# Side-chain replacements in a minibinder against a DnaA C-terminal domain-containing protein

The target was a protein annotated as containing the C-terminal domain of the chromosomal replication initiator DnaA. The sequence used may represent just one domain of it.

Target sequence: MNKVEIFYKKVIEAVCKECGTDPVMMFSNNKERNVDARGVAITILADRKLSDNIISDLTGMTRQAVNRMRNLYPDRIRRSYYLRRTVESVKEELSGTV

Starting minibinder, 63 residues: MSAREELLEALRELRRKVERGESPLDAFLQVQIAADAYLKAPGDRREARRIFREALEIVKRGQ

Co-folded model of the target and the binder:
């Protein structure tokens, strides 16, 4: 497993923990919690400079869906105390595992 | 083992976990990671999408 794949796995695990979901639910239903989990994960992956193509390949989402989420979620995160806290907690977990 | 064979083995391991009543979650992540590796080998995108859908169905039917 290469460094990108290791990072991806860690992001998904941390996001699922902090959002109260699991990887299957995260990618299989459109309840707000799971949409938010995908949006948070995509934002973090994009901040680490993963392209829409790479994120699409890893998640199984279409490139267009990834692009839409990466453009939408930074603003949603800024506007929501909950999402800001979630992102902070996820990032802290990722730093603690480095 | 080829990237395609690793992807198919990841899918088989997911199926085994569900059949045993074990948590499928790590095995599901491994399917995602193996599918990405297959696409970069390069692989067949339509086949990778089909395998992703099959992985979701395996877990849903086991619930």
């Amino acid at each position: 497993m290469n460094k990108v794949e290791i990072f991806y796995k860690k992001v998904i695990e941390a996001v699922c923990k902090e959002c109260g979901t699991d990887p299957v639910m995260m990618f299989s239903n459109n309840k707000e919690r799971n949409v938010d989990a995908r949006g948070v994960a995509i934002t973090i992956l994009a901040d680490r400079k993963l392209s829409d193509n790479i994120i699409s390949d890893l998640t199984g989402m279409t490139r267009q869906a990834v692009n839409r989420m990466r453009n939408l979620y930074p603003d949603r995160i800024r506007r929501s105390y909950y999402l800001r806290r979630t992102v902070e907690s996820v990032k802290e977990e990722l730093s603690g595992t480095v | 083992m080829s990237a395609r064979e690793e992807l198919l083995e990841a899918l088989r391991e997911l199926r085994r976990k569900v059949e045993r009543g074990e948590s499928p979650l790590d095995a599901f992540l491994q399917v995602q990671i193996a599918a990405d590796a297959y696409l970069k080998a390069p692989g067949d995108r339509r086949e990778a999408r089909r395998i992703f859908r099959e992985a979701l169905e395996i877990v849903k039917r086991g619930q």

The site was mostly helical. It included nonpolar and aromatic target residues such as Tyr8, Ile12, Pro23, Val24, Phe27 and Leu58, together with the basic Lys9 and the acidic Glu5, Glu13, Asp22 and Asp57. The binder faced it with its second and third helices.

All structures and effects on binding were computed with a model, and none was measured. Each mutant was compared with the reference, meaning the best design up to that point, which at first was the starting sequence.

## Gln32 to Met

Replacing Gln32 with Met in the binder's second helix was predicted to weaken binding greatly. Glutamine had hydrogen-bonded to target Tyr8 and rested against both that ring and Phe27. Methionine is similar in size but lacks the amide, so the lost hydrogen bond was a likely cause, although the mutant could not be placed reliably.

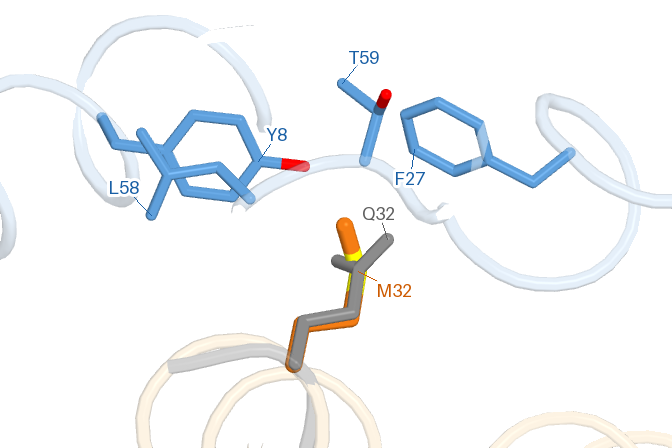
Gln32 to Met, overlaid on the reference pose, with the old side chain gray, the new one orange, and target Tyr8, Phe27, Leu58 and Thr59 blue. Only one of the repeated predictions is pictured each time, with dashes for its possible hydrogen bonds; the text follows the consensus of the predictions, so the two can differ.

## Arg49 to Gln

With Arg49 changed to Gln in the third helix, predicted binding stayed about the same, and the reference was retained. Arginine had hydrogen-bonded to target Ser56 and touched Gly60, whereas glutamine made no consistent contact. Binder Leu56 gained a contact with target Ser28, so the loss may have been either unimportant or offset.

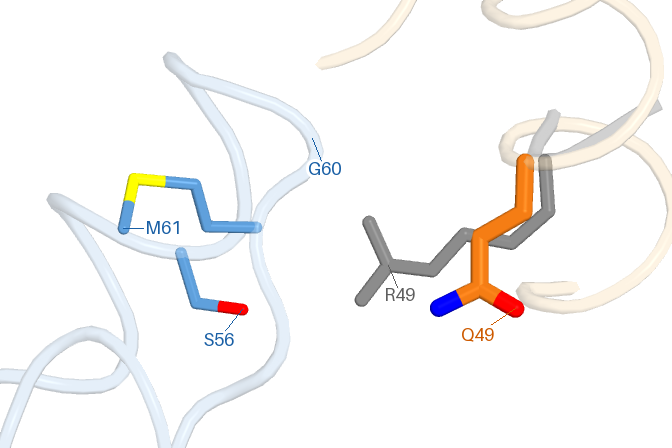
Arg49 to Gln beside target Ser56, Gly60 and Met61.

## Arg45 to Lys

The Arg45 to Lys mutant was predicted to bind far more weakly. From the third helix, arginine had formed a salt bridge with target Asp57. Lysine kept the charge but yielded no dependable bound structure, suggesting that arginine's longer reach or its broad guanidinium group mattered too.

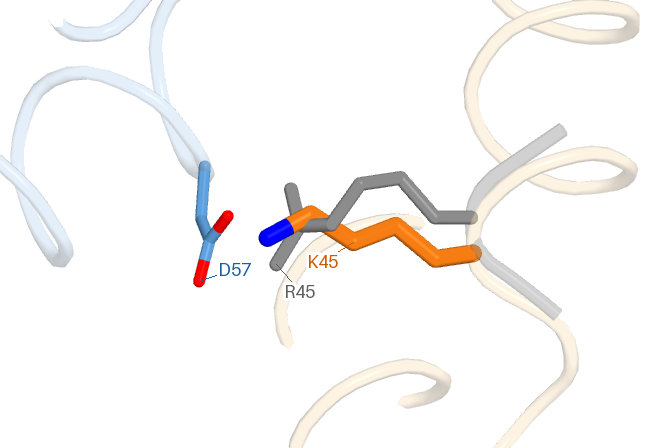
Arg45 to Lys with target Asp57.

## Leu25 to Asp

Predicted binding fell sharply when Leu25 became Asp. This leucine, near the start of the second helix, had lain against target Asp22 and Pro23. The mutant's placement was uncertain, but a carboxylate here would plausibly be repelled by Asp22 while offering less surface for packing.

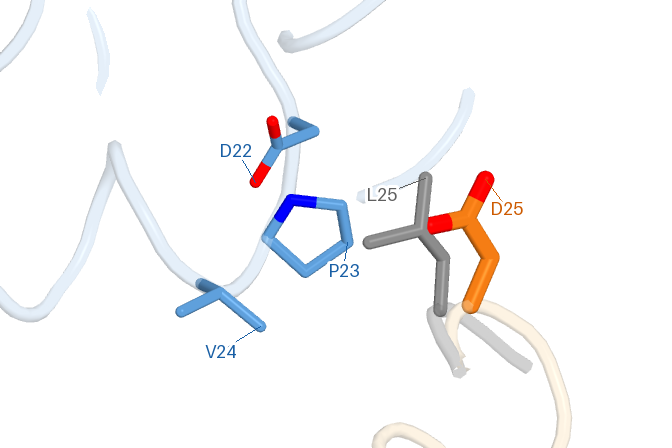
Leu25 to Asp, superimposed on the reference pose, near target Asp22, Pro23 and Val24.

## Leu56 to Lys

Changing Leu56 to Lys gave a mutant expected to bind more weakly. The third-helix leucine had only grazed target Val24 and Ser28, and the new complex was poorly defined, so the contacts did not explain the loss. A charge may have been unwelcome in these partly nonpolar surroundings.

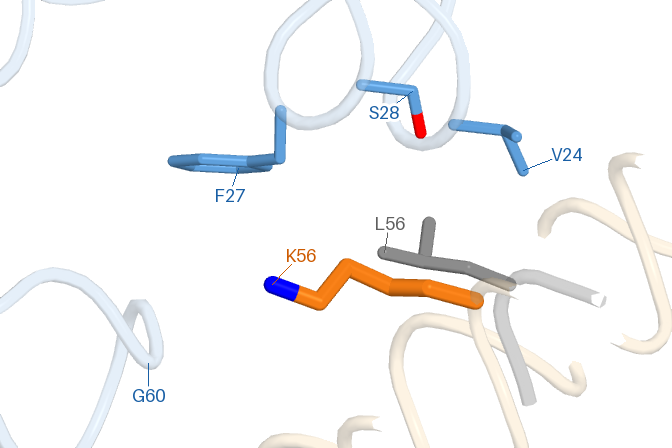
Leu56 to Lys with target Val24, Phe27, Ser28 and Gly60.

## Phe28 to Val

Much weaker binding was predicted for Phe28 to Val. The ring had projected from the second helix onto target Pro23 and Val24. No trustworthy arrangement emerged for the mutant, but valine was probably too short to cover that patch, and its branched shape is also less suited to a helix.

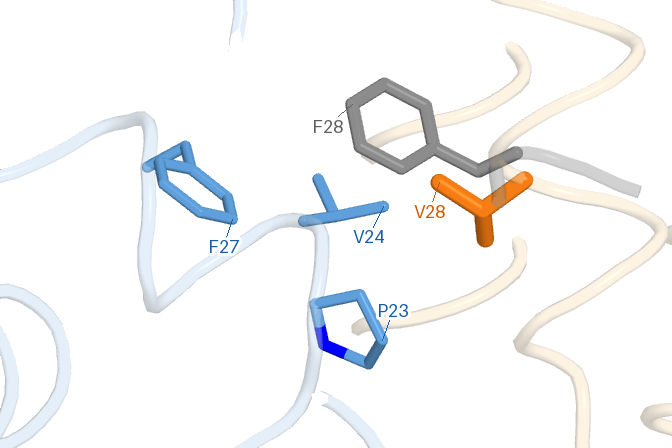
Phe28 to Val beside target Pro23, Val24 and Phe27.

## Leu39 to His

The Leu39 to His replacement lowered predicted affinity. Leucine, late in the second helix, had leaned on target Asp57. Histidine might seem a natural partner for an acid, but it is mostly uncharged at neutral pH and differs from leucine in shape. Without a reliable pose, the cause remained unclear.

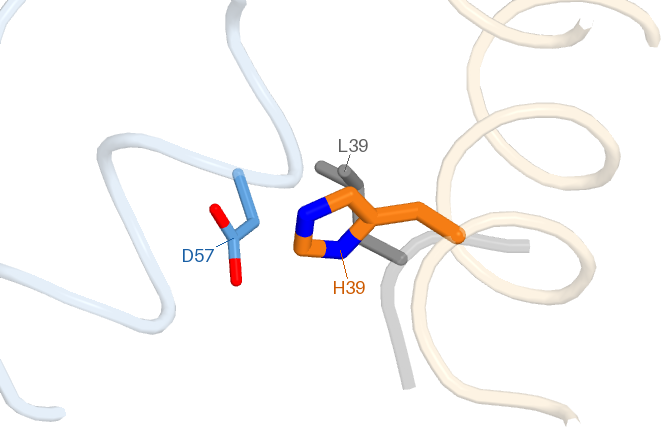
Leu39 to His next to target Asp57.

## Asp26 to Arg

When Asp26 in the second helix became Arg, the binder was predicted to bind much more weakly. Aspartate had formed a salt bridge with target Lys9 while also lying near the like-charged Glu13. Reversing the charge may have cost more beside Lys9 than it gained beside Glu13, though the mutant's geometry was too uncertain to confirm this.

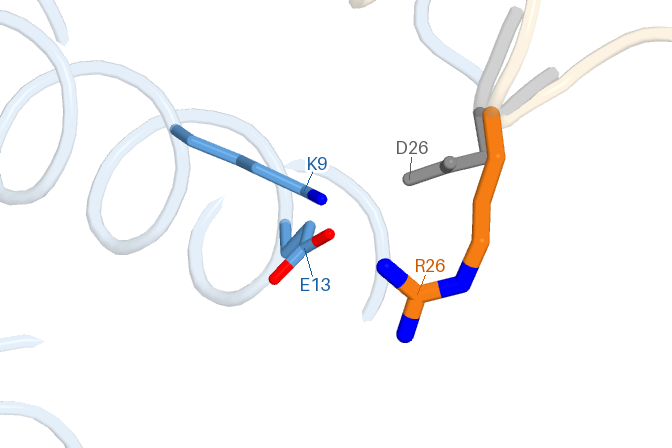
Asp26 to Arg, laid over the reference pose, with target Lys9 and Glu13.

## Val59 to Phe

Val59 to Phe brought a large drop in predicted binding. Valine, near the end of the third helix, had met target Val24 in a small hydrophobic contact. The model could not position the mutant with confidence, perhaps because the ring did not fit the space that valine occupied.

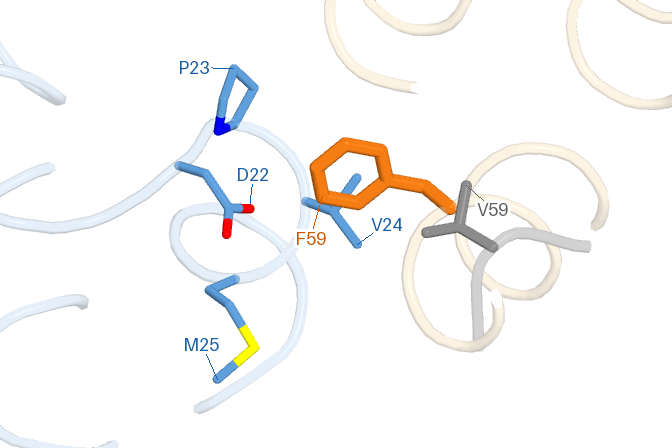
Val59 to Phe, overlaid on the reference pose, near target Asp22, Pro23, Val24 and Met25.

## Arg49 to Glu

The mutant carrying Arg49 to Glu was predicted to bind far more weakly. Its bound arrangement was unresolved, but losing arginine's contacts with target Ser56 and Gly60 seemed an insufficient explanation, since glutamine had lost them harmlessly. The negative charge was the likelier cause, possibly through repulsion from target Asp57.

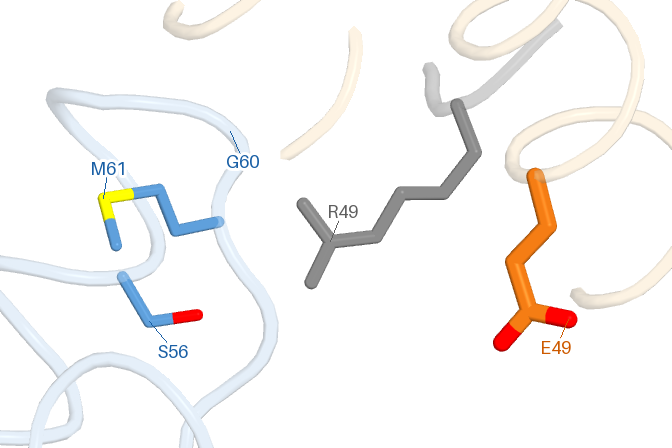
Arg49 to Glu with target Ser56, Gly60 and Met61.

## Val59 to Ile

Exchanging Val59 for Ile also weakened predicted binding greatly. Isoleucine adds only a methylene group to the side chain that had touched target Val24, yet no convincing complex resulted. Together with the phenylalanine mutant, this suggested little tolerance for extra bulk, although the contacts did not account for so large an effect.

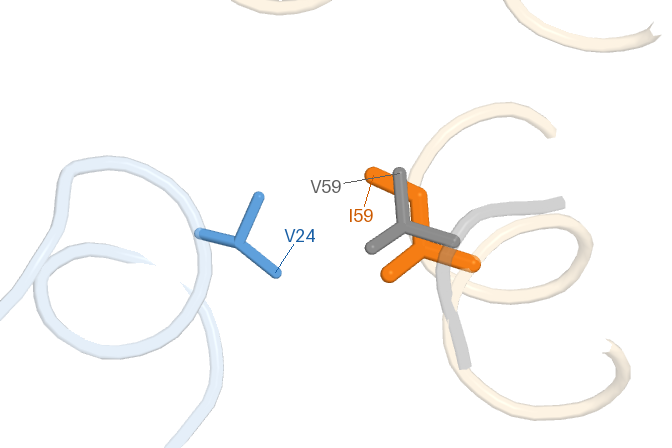
Val59 to Ile beside target Val24.

## Leu29 to Ser

For Leu29 to Ser, the prediction was much weaker binding. Leucine had reached from the second helix to target Ile12, Glu13 and Pro23. A small, polar serine would presumably leave that largely nonpolar surface uncovered, though the mutant's own contacts could not be established.

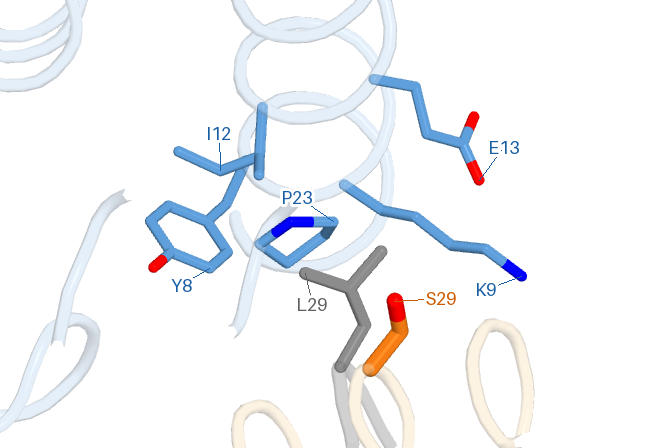
Leu29 to Ser, superimposed on the reference pose, with target Tyr8, Lys9, Ile12, Glu13 and Pro23.

## Asp26 to Ile

The Asp26 to Ile mutant was predicted to bind more weakly, leaving the starting design as the reference. Isoleucine could not reproduce the salt bridge to target Lys9, and the pose was doubtful. The loss was milder than with arginine, as would be expected if removing the negative charge cost less than reversing it.

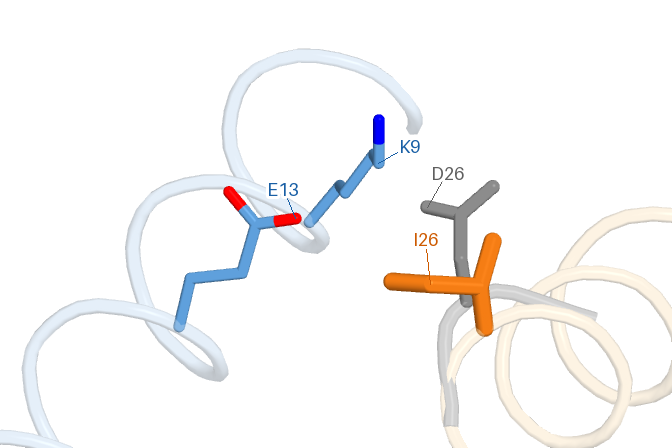
Asp26 to Ile near target Lys9 and Glu13.

## Leu25 to Lys

With Leu25 replaced by Lys, the binder was predicted to bind far more tightly, and this mutant became the reference. Lysine stayed against target Asp22 but gave up leucine's contact with Pro23. No salt bridge to Asp22 appeared, yet the ranking of lysine over leucine over aspartate suggested a preference for positive charge beside that acid.

Contacts shifted elsewhere too. Binder Pro24 now met target Val24, binder Phe28 reached target Phe27, and binder Ile33 touched target Tyr8. Binder Leu29 left target Glu13, while binder Asp26 lost both its unfavorable proximity to Glu13 and its salt bridge with target Lys9. That bridge was evidently dispensable in this arrangement.

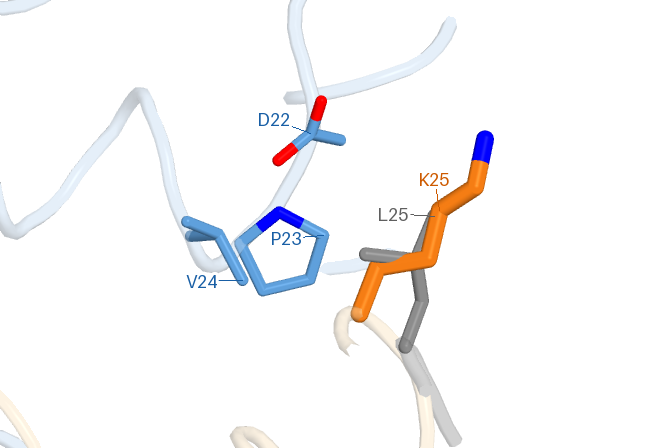
Leu25 to Lys with target Asp22, Pro23 and Val24.

## Asp36 to Phe

Asp36 to Phe produced a large gain in predicted binding and was carried forward alongside Lys25. In the second helix, aspartate had touched target Glu5 and Leu58, with its charge close to those of Glu5 and Asp57. Phenylalanine settled against target Val4, Glu5, Ile54, Asp57 and Leu58, probably both relieving repulsion and burying hydrophobic surface.

Nearby, binder Lys40 gained a salt bridge to target Asp57, and binder Ile33 traded target Tyr8 for Lys9. A backbone hydrogen bond from binder Ala37 to target Glu5 disappeared.

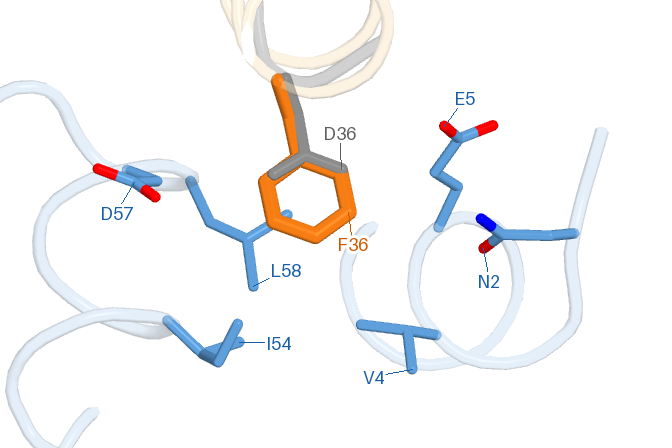
Asp36 to Phe among target Asn2, Val4, Glu5, Ile54, Asp57 and Leu58.

## Lys25 to Leu

Returning Lys25 to Leu, with Phe36 now present, was predicted to weaken binding, so lysine stayed. Leucine touched target Pro23 as well as Asp22, binder Asp26 recovered its bridge to target Lys9, and binder Leu56 met target Val24. However, binder Pro24, Phe28 and Leu29 lost their respective contacts with target Val24, Phe27 and Tyr8. Lysine was thus preferred in both backgrounds, perhaps partly for the neighboring packing that accompanied it.

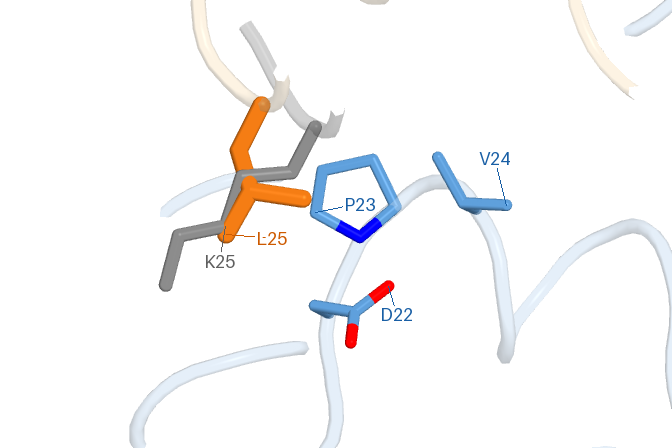
Lys25 to Leu beside target Asp22, Pro23 and Val24.

## Arg45 to His

Far weaker binding was predicted after Arg45 was changed to His, and the replacement was not kept. The salt bridge to target Asp57 vanished, and histidine found no lasting partner. Binder Arg49 formed its own bridge to Asp57 without making up the loss. As with lysine at position 45, the result pointed to a need for arginine's combination of charge, length and shape.

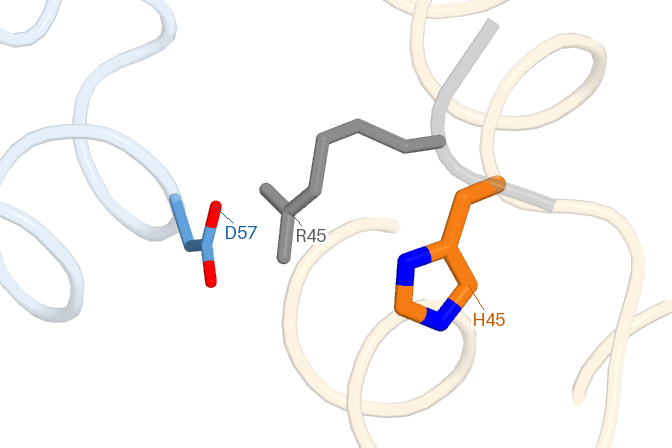
Arg45 to His with target Asp57.

## Phe52 to Gln

The Phe52 to Gln mutant was predicted to bind more tightly and became the reference. The third-helix ring had lain over target Thr59 and Gly60. Glutamine kept the Gly60 contact and added a hydrogen bond to the backbone of target Asp57. Binder Arg49 also gained a salt bridge to Asp57 and a hydrogen bond to the backbone of target Ser56, while binder Leu56 reached target Phe27.

Backbone groups are often exposed where a helix ends, as the target's did here, which may explain why an amide suited this spot better than a ring.

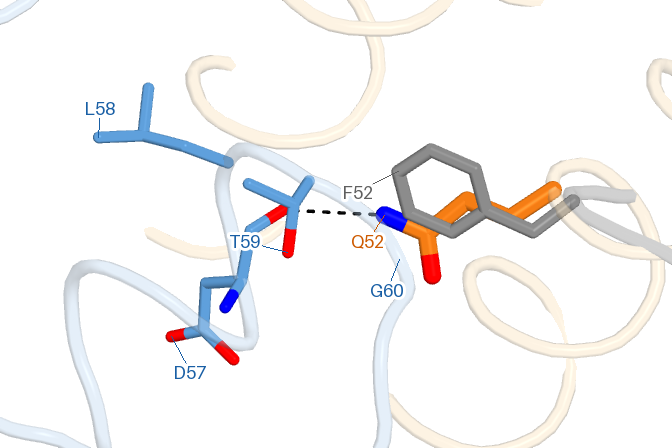
Phe52 to Gln near target Asp57, Leu58, Thr59 and Gly60.

## The final design

The best design of the series combined Leu25 to Lys, Asp36 to Phe and Phe52 to Gln. It was predicted to bind far more tightly than the starting design, and its interface was modelled with confidence.

Final sequence: MSAREELLEALRELRRKVERGESPKDAFLQVQIAAFAYLKAPGDRREARRIQREALEIVKRGQ

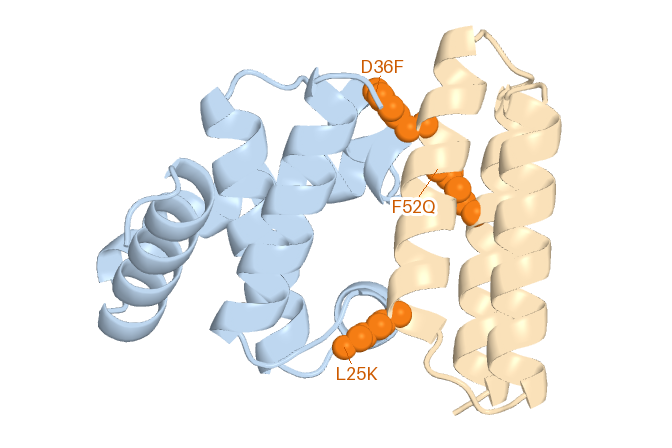
The whole final complex, with the target pale blue, the binder pale orange, and the replaced side chains Lys25, Phe36 and Gln52 as orange spheres.

## What the predictions favored against this target

Along the binder's second helix, the predictions favored substantial hydrophobic side chains: Phe28 against target Pro23, Val24 and Phe27, Leu29 against target Tyr8, Ile12 and Pro23, and Phe36 against target Val4, Ile54 and Leu58. Among them, binder Gln32 supplied hydrogen bonds to target Tyr8 and the Thr59 backbone. Binder Leu39, Leu56 and Val59 were each preferred to the alternatives tried.

Around that core, the favored design set positive charge beside the target's acids, with Lys25 near target Asp22 and Arg45 paired with target Asp57. Binder Lys40 and Arg49 also engaged Asp57, and Gln52 bonded to its backbone. Positive charge did not help everywhere, since aspartate outranked both arginine and isoleucine at binder position 26 in the starting background.

The predictions argued against acidic side chains at binder positions 25, 36 and 49, small ones at 28 and 29, and added bulk at 59. They also warned against assuming that a similar side chain would serve: Gln32 to Met, Arg45 to Lys and Val59 to Ile were all predicted to bind far more weakly.